Researcher: The target is a bacterial HNH endonuclease, possibly a single domain of it, and the binder is an 89-residue minibinder.

Target: MKQERNKVYVLVNADHNPDGTCRPRFITLEDGRKFEIDRLIHRCRAAATKVGGTGIRYTVSICGKQTYLFDEENGKWFVEFKTV

Starting binder: PSRAEMEAVLRQFFNGDDPDDKDPKYLEILRDDFLSTLEDEIGEKPENARIIYDLVVRRFGTPDFRKYSQAEREEAVSIIVDYILRYDQ

This is the structural model for those sequences.
Amino acid sequence: MKQERNKVYVLVNADHNPDGTCRPRFITLEDGRKFEIDRLIHRCRAAATKVGGTGIRYTVSICGKQTYLFDEENGKWFVEFKTV
Amino acid sequence: PSRAEMEAVLRQFFNGDDPDDKDPKYLEILRDDFLSTLEDEIGEKPENARIIYDLVVRRFGTPDFRKYSQAEREEAVSIIVDYILRYDQ
């Protein structure tokens, strides 16, 4: 079975609180469309192969759909969604 | 994915946070994230992902993964990976 994952780099507006928590709030696509993150479902360390070293995976809800948002911890963020 | 890749994905999942844990639907959301992790990151069929979820919940007596001890989390990872390797084609 093949699972193809499309990595799309995005602009992320996130709150970085003094207590060390991070909460992504919006993503903006390359075409300029901006989407609010409805829910922050889960936050965990990303697999090293996904982020090329260290990084964080956020499971978020955008427009009612679960989406993975990855923080590469180098200033770059990407979304990943499966191709069907 | 390899055994090591599956173990890493699951171990990191169980050691993560749930920032919206005050949501009244928190346990439903946690379940759906677990199922989606199995389906999207590991490649399990939806029906097998549900069977695995039920096995884990039955083994430890709660769907609230945050209540699992570190030992229980490691056992959960082992149960899941063993199931996939034995019953997944």

What is the site like?

Modeller: It is mostly strands, where the target's Leu40, Ile41, His42 and Tyr68 lie among arginines and lysines. Nothing here comes from an assay; structures and binding effects are all predictions. I label target residues as such, and the rest are the binder's. Each candidate is compared with the parent sequence, the best design so far.

Researcher: Ile29Ala, Asp32Glu, Asp33Leu and Pro46Ala: good idea or bad idea for binding?

Modeller: Neither, really. Predicted binding holds steady, so the parent sequence stays. In helix 2, Leu33 cannot keep aspartate's hydrogen bond to target Thr59 but rests against target Tyr68. Ala29 leaves target Arg39, and both it and Glu32 engage target Gln66. Position 46 stays off the interface. Gains and losses may cancel.

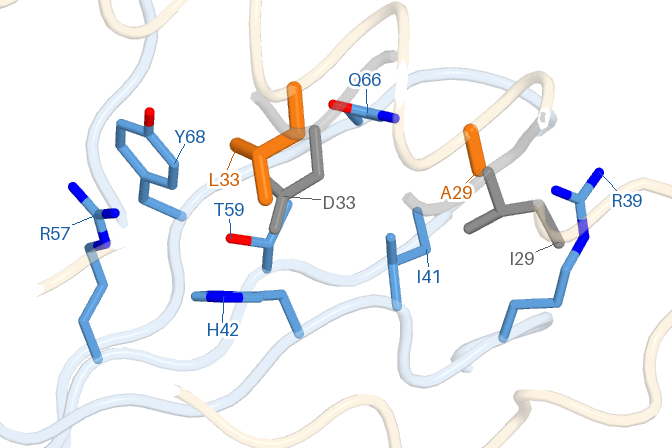
Asp33Leu and Ile29Ala near target Ile41, Thr59 and Tyr68, with old side chains gray, new ones orange and target residues blue. The close-ups each come from a single predicted structure, whose polar contacts are dashed; only those that persist from model to model count as bonds in the text.

Researcher: My colleague thinks Asp17Thr, Asp23Gln, Asp33Pro and Glu39Asp weaken binding. Is that true?

Modeller: Yes, the prediction agrees. No reliable pose emerges, but the swaps remove the loop charges that pair with target Arg43 and Arg39, and proline may distort helix 2.

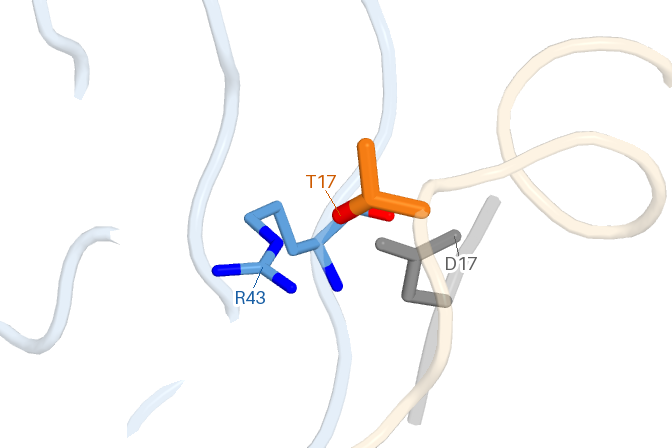
Asp17Thr beside target Arg43, laid onto the parent sequence's pose.

Researcher: What happens to affinity with Asp18Glu, Ser36Thr and Glu41Lys?

Modeller: Predicted affinity falls, and the binder's placement is uncertain. Glu41 forms salt bridges with target Lys50 and Arg57, so lysine there could be repelled, though the other swaps may contribute.

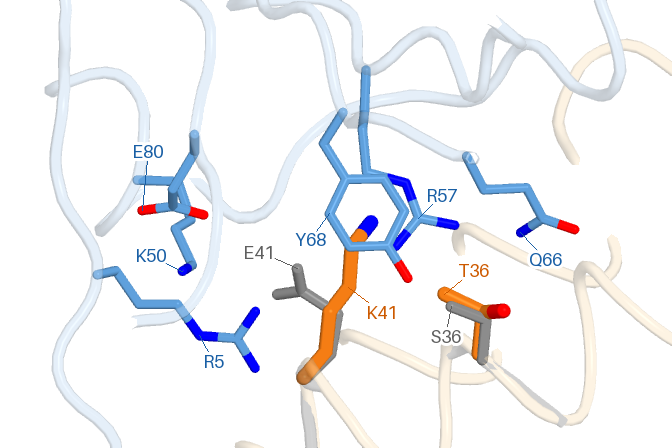
Glu41Lys and Ser36Thr near target Lys50, Arg57 and Tyr68, laid onto the parent sequence's pose.

Researcher: Judge Asn15Glu, Asp17Leu and Ile29Ala: does binding drop?

Modeller: Yes, it drops in the model, with no dependable pose. Leucine cannot reproduce Asp17's salt bridge to target Arg43, which is one plausible cause.

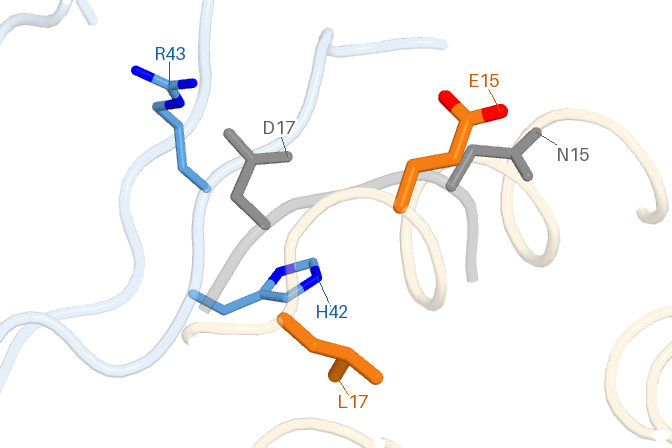
Asp17Leu and Asn15Glu near target His42 and Arg43.

Researcher: I wonder whether Ile29Ala, Asp32Ser, Glu39His and Gly43Thr make a weaker binder.

Modeller: Stronger, in fact, by prediction, and this becomes the parent sequence. Ala29 keeps target Ile41 but loses target Arg39, while the other swapped residues make little or no contact. Asp33 and Ser36 gain hydrogen bonds to target Tyr68, and Glu41 loses its bridge to target Arg57. Helix 2 may settle differently, but no single swap can be credited.

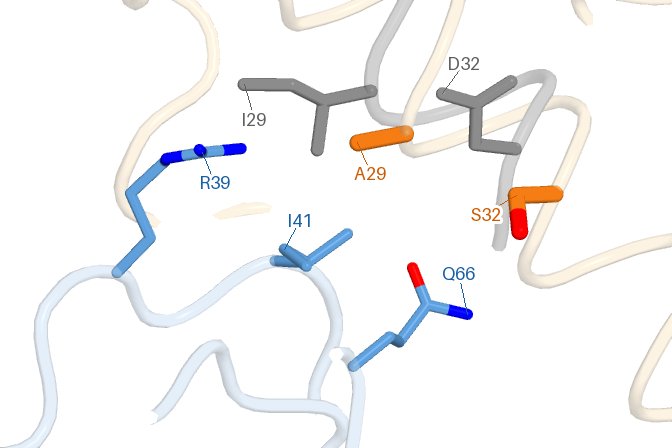
Ile29Ala and Asp32Ser near target Arg39, Ile41 and Gln66.

Researcher: Gln12Ala, Gly16Asp, Asp20Ala and Asp33Tyr: good idea or bad?

Modeller: Bad; predicted binding drops sharply, and the pose is unresolved. Alanine lacks Asp20's charge for target Arg23, and bulky tyrosine may not fit where Asp33 bonds to target Arg57, Thr59 and Tyr68.

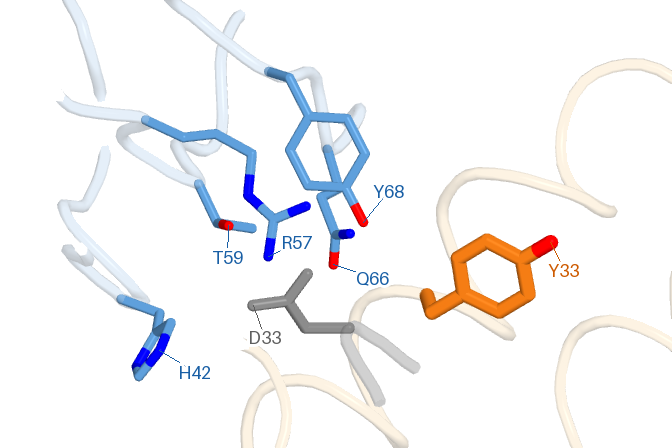
Asp33Tyr among target Arg57, Thr59 and Tyr68.

Researcher: Does Ser32Glu alone bind more poorly, as my colleague suspects?

Modeller: No, it is predicted to bind far more strongly, and it is carried forward. Either side chain only grazes target Gln66, so direct contact does not explain the gain. Elsewhere, Ala29 and Asp33 add backbone hydrogen bonds to target Gln66 and Tyr68, respectively. Glutamate may help by stabilizing the helix and complementing the positive site.

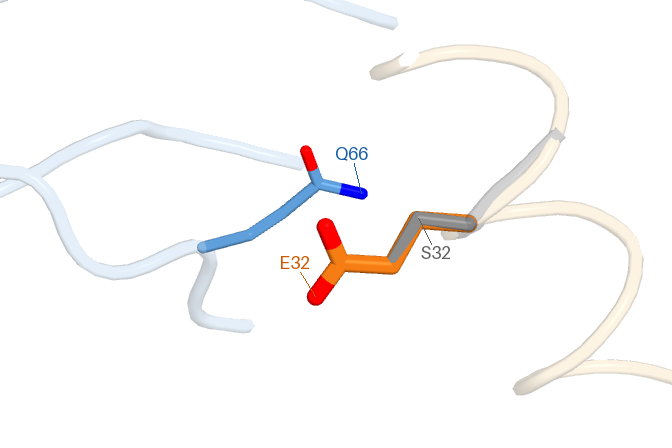
Ser32Glu beside target Gln66.

Researcher: What happens to affinity with Asp20Val, Leu30Lys and Ser36Asp?

Modeller: Computed affinity falls. Val20 gives up the salt bridge to target Arg23 and the hydrogen bonds to target Leu40's backbone. Lys30 bonds to target His42, and Asp36 trades its hydrogen bond to target Tyr68 for a bridge to target Lys82, but these apparently do not compensate.

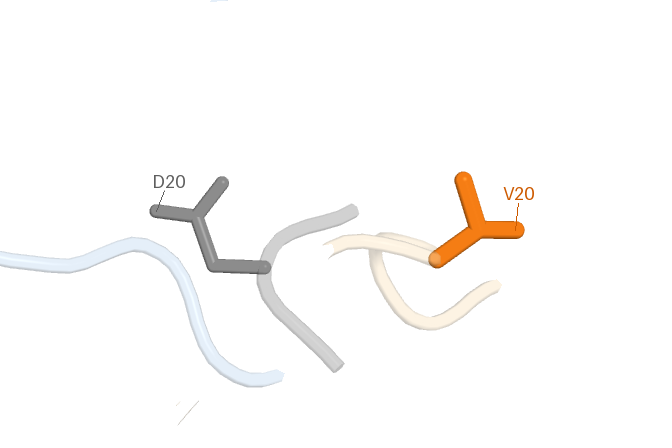
Asp20Val, with the old binder laid onto the new pose and no target residue close enough to draw.

Researcher: Judge Gln12Glu, Pro19Glu, Asp33His and Thr37Ile: does binding drop?

Modeller: Yes, predicted binding drops steeply. His33 keeps a hydrogen bond to target Thr59 but loses the bridge to target Arg57, and Ile37 loses threonine's bonds to target Arg57 and Tyr68. Glu19 takes over target Arg23 from Asp20, while residue 12 shifts from target Arg45 to target Ala46. The disrupted polar network probably matters.

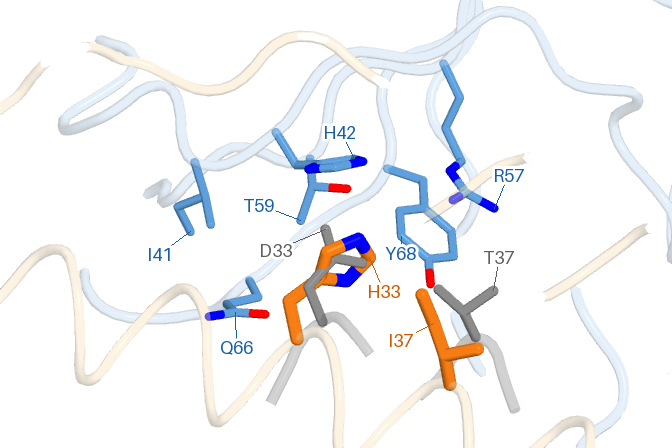
Asp33His and Thr37Ile near target Arg57, Thr59 and Tyr68.

Researcher: Might Phe13Asn, Asp17Pro, Tyr26Ile and Asp33Ser make a weaker binder?

Modeller: Yes, much weaker in the model, which cannot place it securely. The candidate lacks the Phe13 ring beside target His42 and the acids paired with target Arg43 and Arg57; any of these could count.

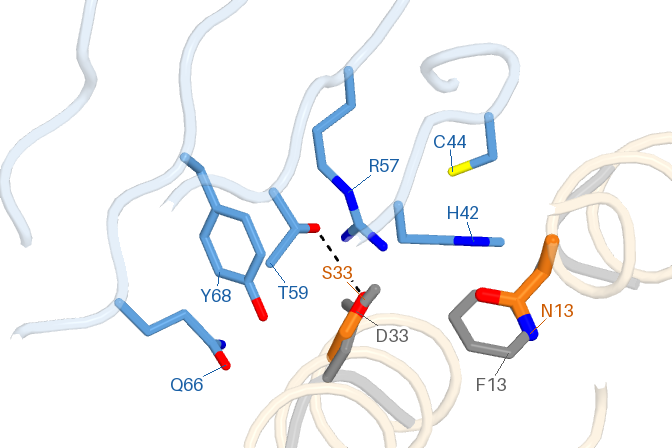
Asp33Ser and Phe13Asn near target His42, Arg57 and Thr59.

Researcher: Asp23Trp, Asp40Glu and Thr43Gly: good idea or bad?

Modeller: Good; predicted affinity rises, giving a new parent sequence. In the loop, Trp23 gives up a salt bridge to target Arg39 but lies against both that residue and target Ile41. In helix 2, the longer Glu40 keeps the bridge to target Arg5 and also reaches target Lys82. Gly43 makes no lasting contact, and Glu41 regains target Arg57. Both packing and charge pairing may help.

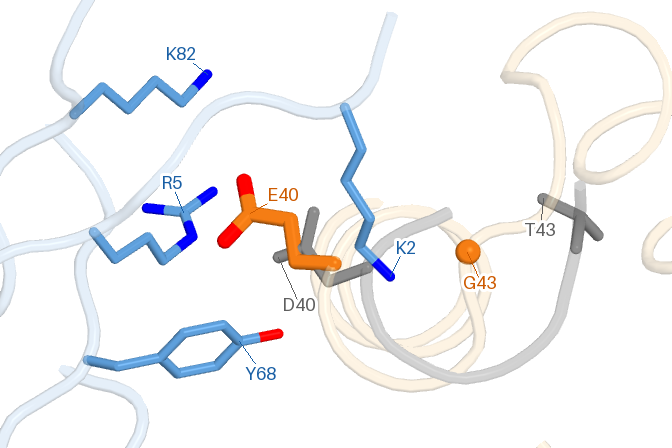
Asp40Glu and Thr43Gly with target Arg5, Tyr68 and Lys82.

Researcher: My colleague expects poorer binding from Ala29Gln, Thr37Leu and Glu40Ile. Is that so?

Modeller: Yes, far poorer by prediction, with no trustworthy pose. Hydrophobic side chains cannot supply Thr37's hydrogen bonds or Glu40's salt bridges, which may explain it.

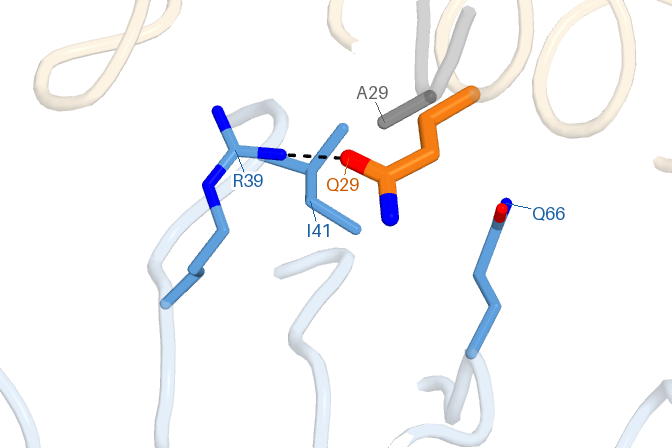
Ala29Gln near target Arg39, Ile41 and Gln66.

Researcher: What happens to affinity with Gln12Arg, Gly16Ile, Asp20Ile and Trp23Asp?

Modeller: Modelled affinity plunges, and the new contacts are unclear. Arg12 could repel target Arg45, Ile16 could crowd the loop, and the Asp20 and Trp23 side chains are gone.

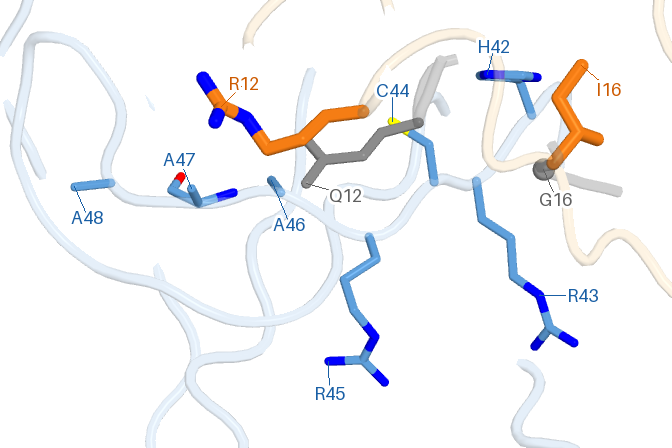
Gln12Arg and Gly16Ile near target His42, Arg43 and Arg45.

Researcher: Judge Pro19Ser, Asp20Met and Glu40Gln: does binding drop?

Modeller: Yes, a large drop is predicted. Ser19 only brushes target Leu40, where proline sits closely. Met20 lies against target Ile41 and His42 instead of bonding to target Arg23 and Leu40, and neutral Gln40 loses its salt bridges. New packing seems a poor substitute for those polar contacts.

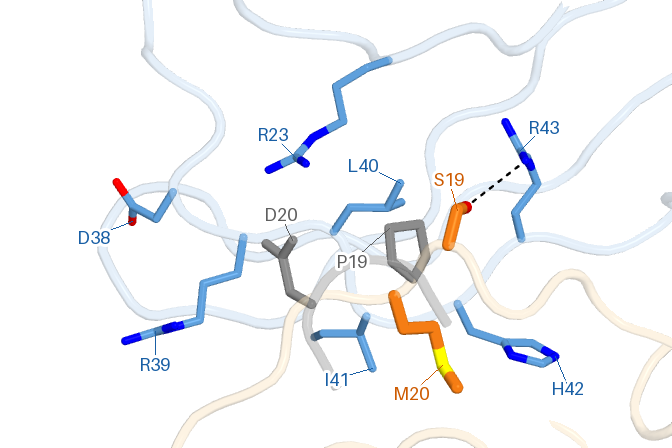
Asp20Met and Pro19Ser near target Arg23, Leu40, Ile41 and His42.

Researcher: I wonder if Gly16Asp, Trp23Met and Gly43Gln weaken the binder.

Modeller: Yes, it is expected to be far weaker, with no settled pose. Gly16 skims target His42, Arg43 and Cys44, so a side chain might not fit there, but its effect is not isolated.

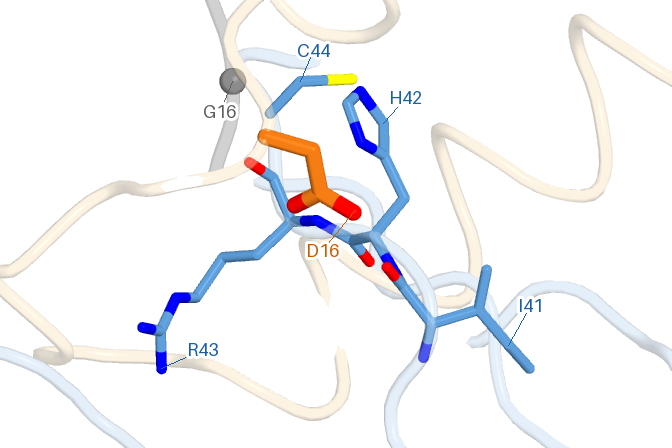
Gly16Asp near target His42, Arg43 and Cys44, laid onto the parent sequence's pose.

Researcher: Gln12Glu, Asp17Leu, Trp23Asp and Glu40Asp: good idea or bad?

Modeller: Bad; computed binding falls heavily, and the arrangement is uncertain. Losing Asp17's charge and Trp23's ring while shortening the acid at position 40 may loosen both loop and helix.

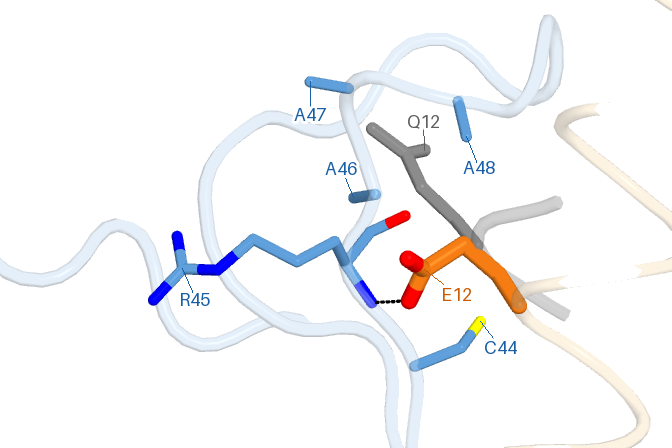
Gln12Glu near target Arg45 and Ala46.

Researcher: Is my colleague justified in expecting poorer binding from Asp17Leu, Pro19Glu and Trp23Asp?

Modeller: Yes, predicted binding is much poorer. Without a credible pose, I can only infer that the loop suffers from losing side chains suited to target Arg43, Leu40 and Ile41.

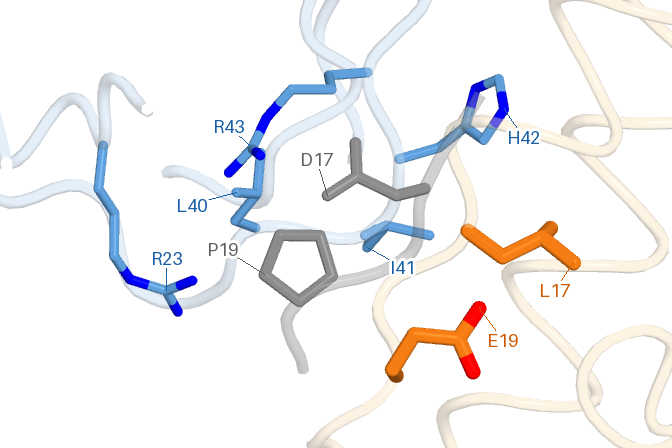
Asp17Leu and Pro19Glu near target Arg23, Leu40 and Arg43.

Researcher: What happens to affinity with Trp23Asp alone?

Modeller: Predicted affinity falls. Asp23 restores the salt bridge to target Arg39 but loses contact with target Ile41. This isolates tryptophan's benefit and suggests that its broad ring is worth more here than a charge pair.

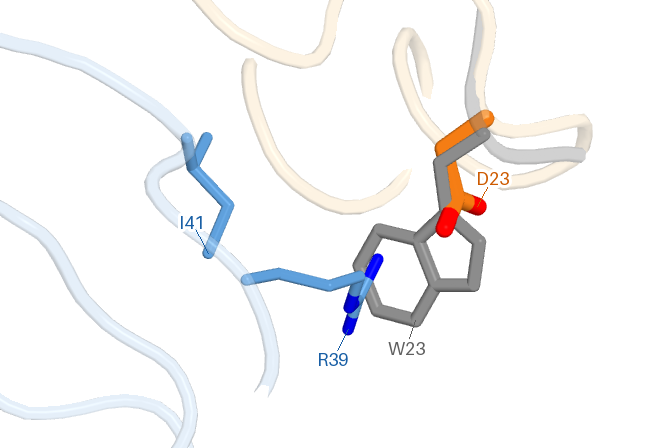
Trp23Asp beside target Arg39 and Ile41.

Researcher: Which design ranks best overall?

Modeller: The one carrying Asp23Trp, Ile29Ala, Asp32Glu, Glu39His and Asp40Glu relative to the start. It is predicted to bind far better than the starting binder, with a confidently modelled interface.

Best design: PSRAEMEAVLRQFFNGDDPDDKWPKYLEALREDFLSTLHEEIGEKPENARIIYDLVVRRFGTPDFRKYSQAEREEAVSIIVDYILRYDQ

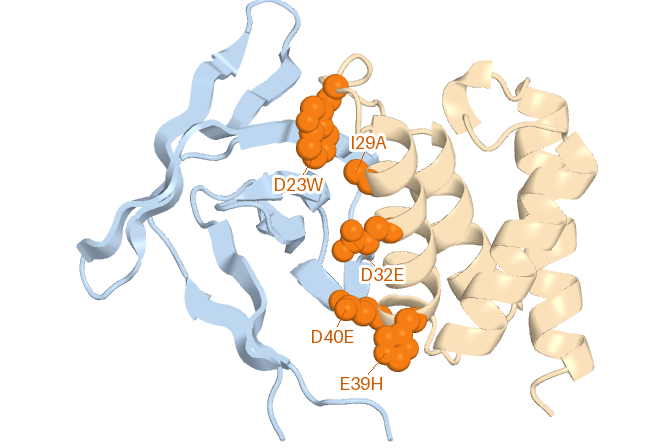
The whole final complex, with the target pale blue, the binder pale orange and side chains differing from the start as orange spheres.

Researcher: So what does this target want from a binder?

Modeller: The predictions favor an acidic loop and helix facing its positive residues. In the loop, Asp17 pairs with target Arg43 and Asp20 with target Arg23, and both hydrogen-bond to the target strand's backbone. Around them, Phe13, Pro19 and Trp23 cover target His42, Leu40 and Ile41, respectively. At position 23, the aromatic ring outranks an acid.

Along helix 2, they favor Glu32 over serine, Asp33 and Thr37 for polar bonds to target Arg57 and Tyr68, Glu40 for target Arg5 and Lys82, and Glu41 for target Lys50 and Arg57. Alanine suffices at 29.

They disfavor candidates that remove the acids at 17, 20 or 40, reverse the charge at 41, enlarge Gly16 or make position 37 hydrophobic. Replacing Asp33 usually accompanies a loss, though the candidate with leucine holds level. Only the preferences at 23 and 32 rest on single swaps; the others are inferred from grouped swaps and modelled contacts.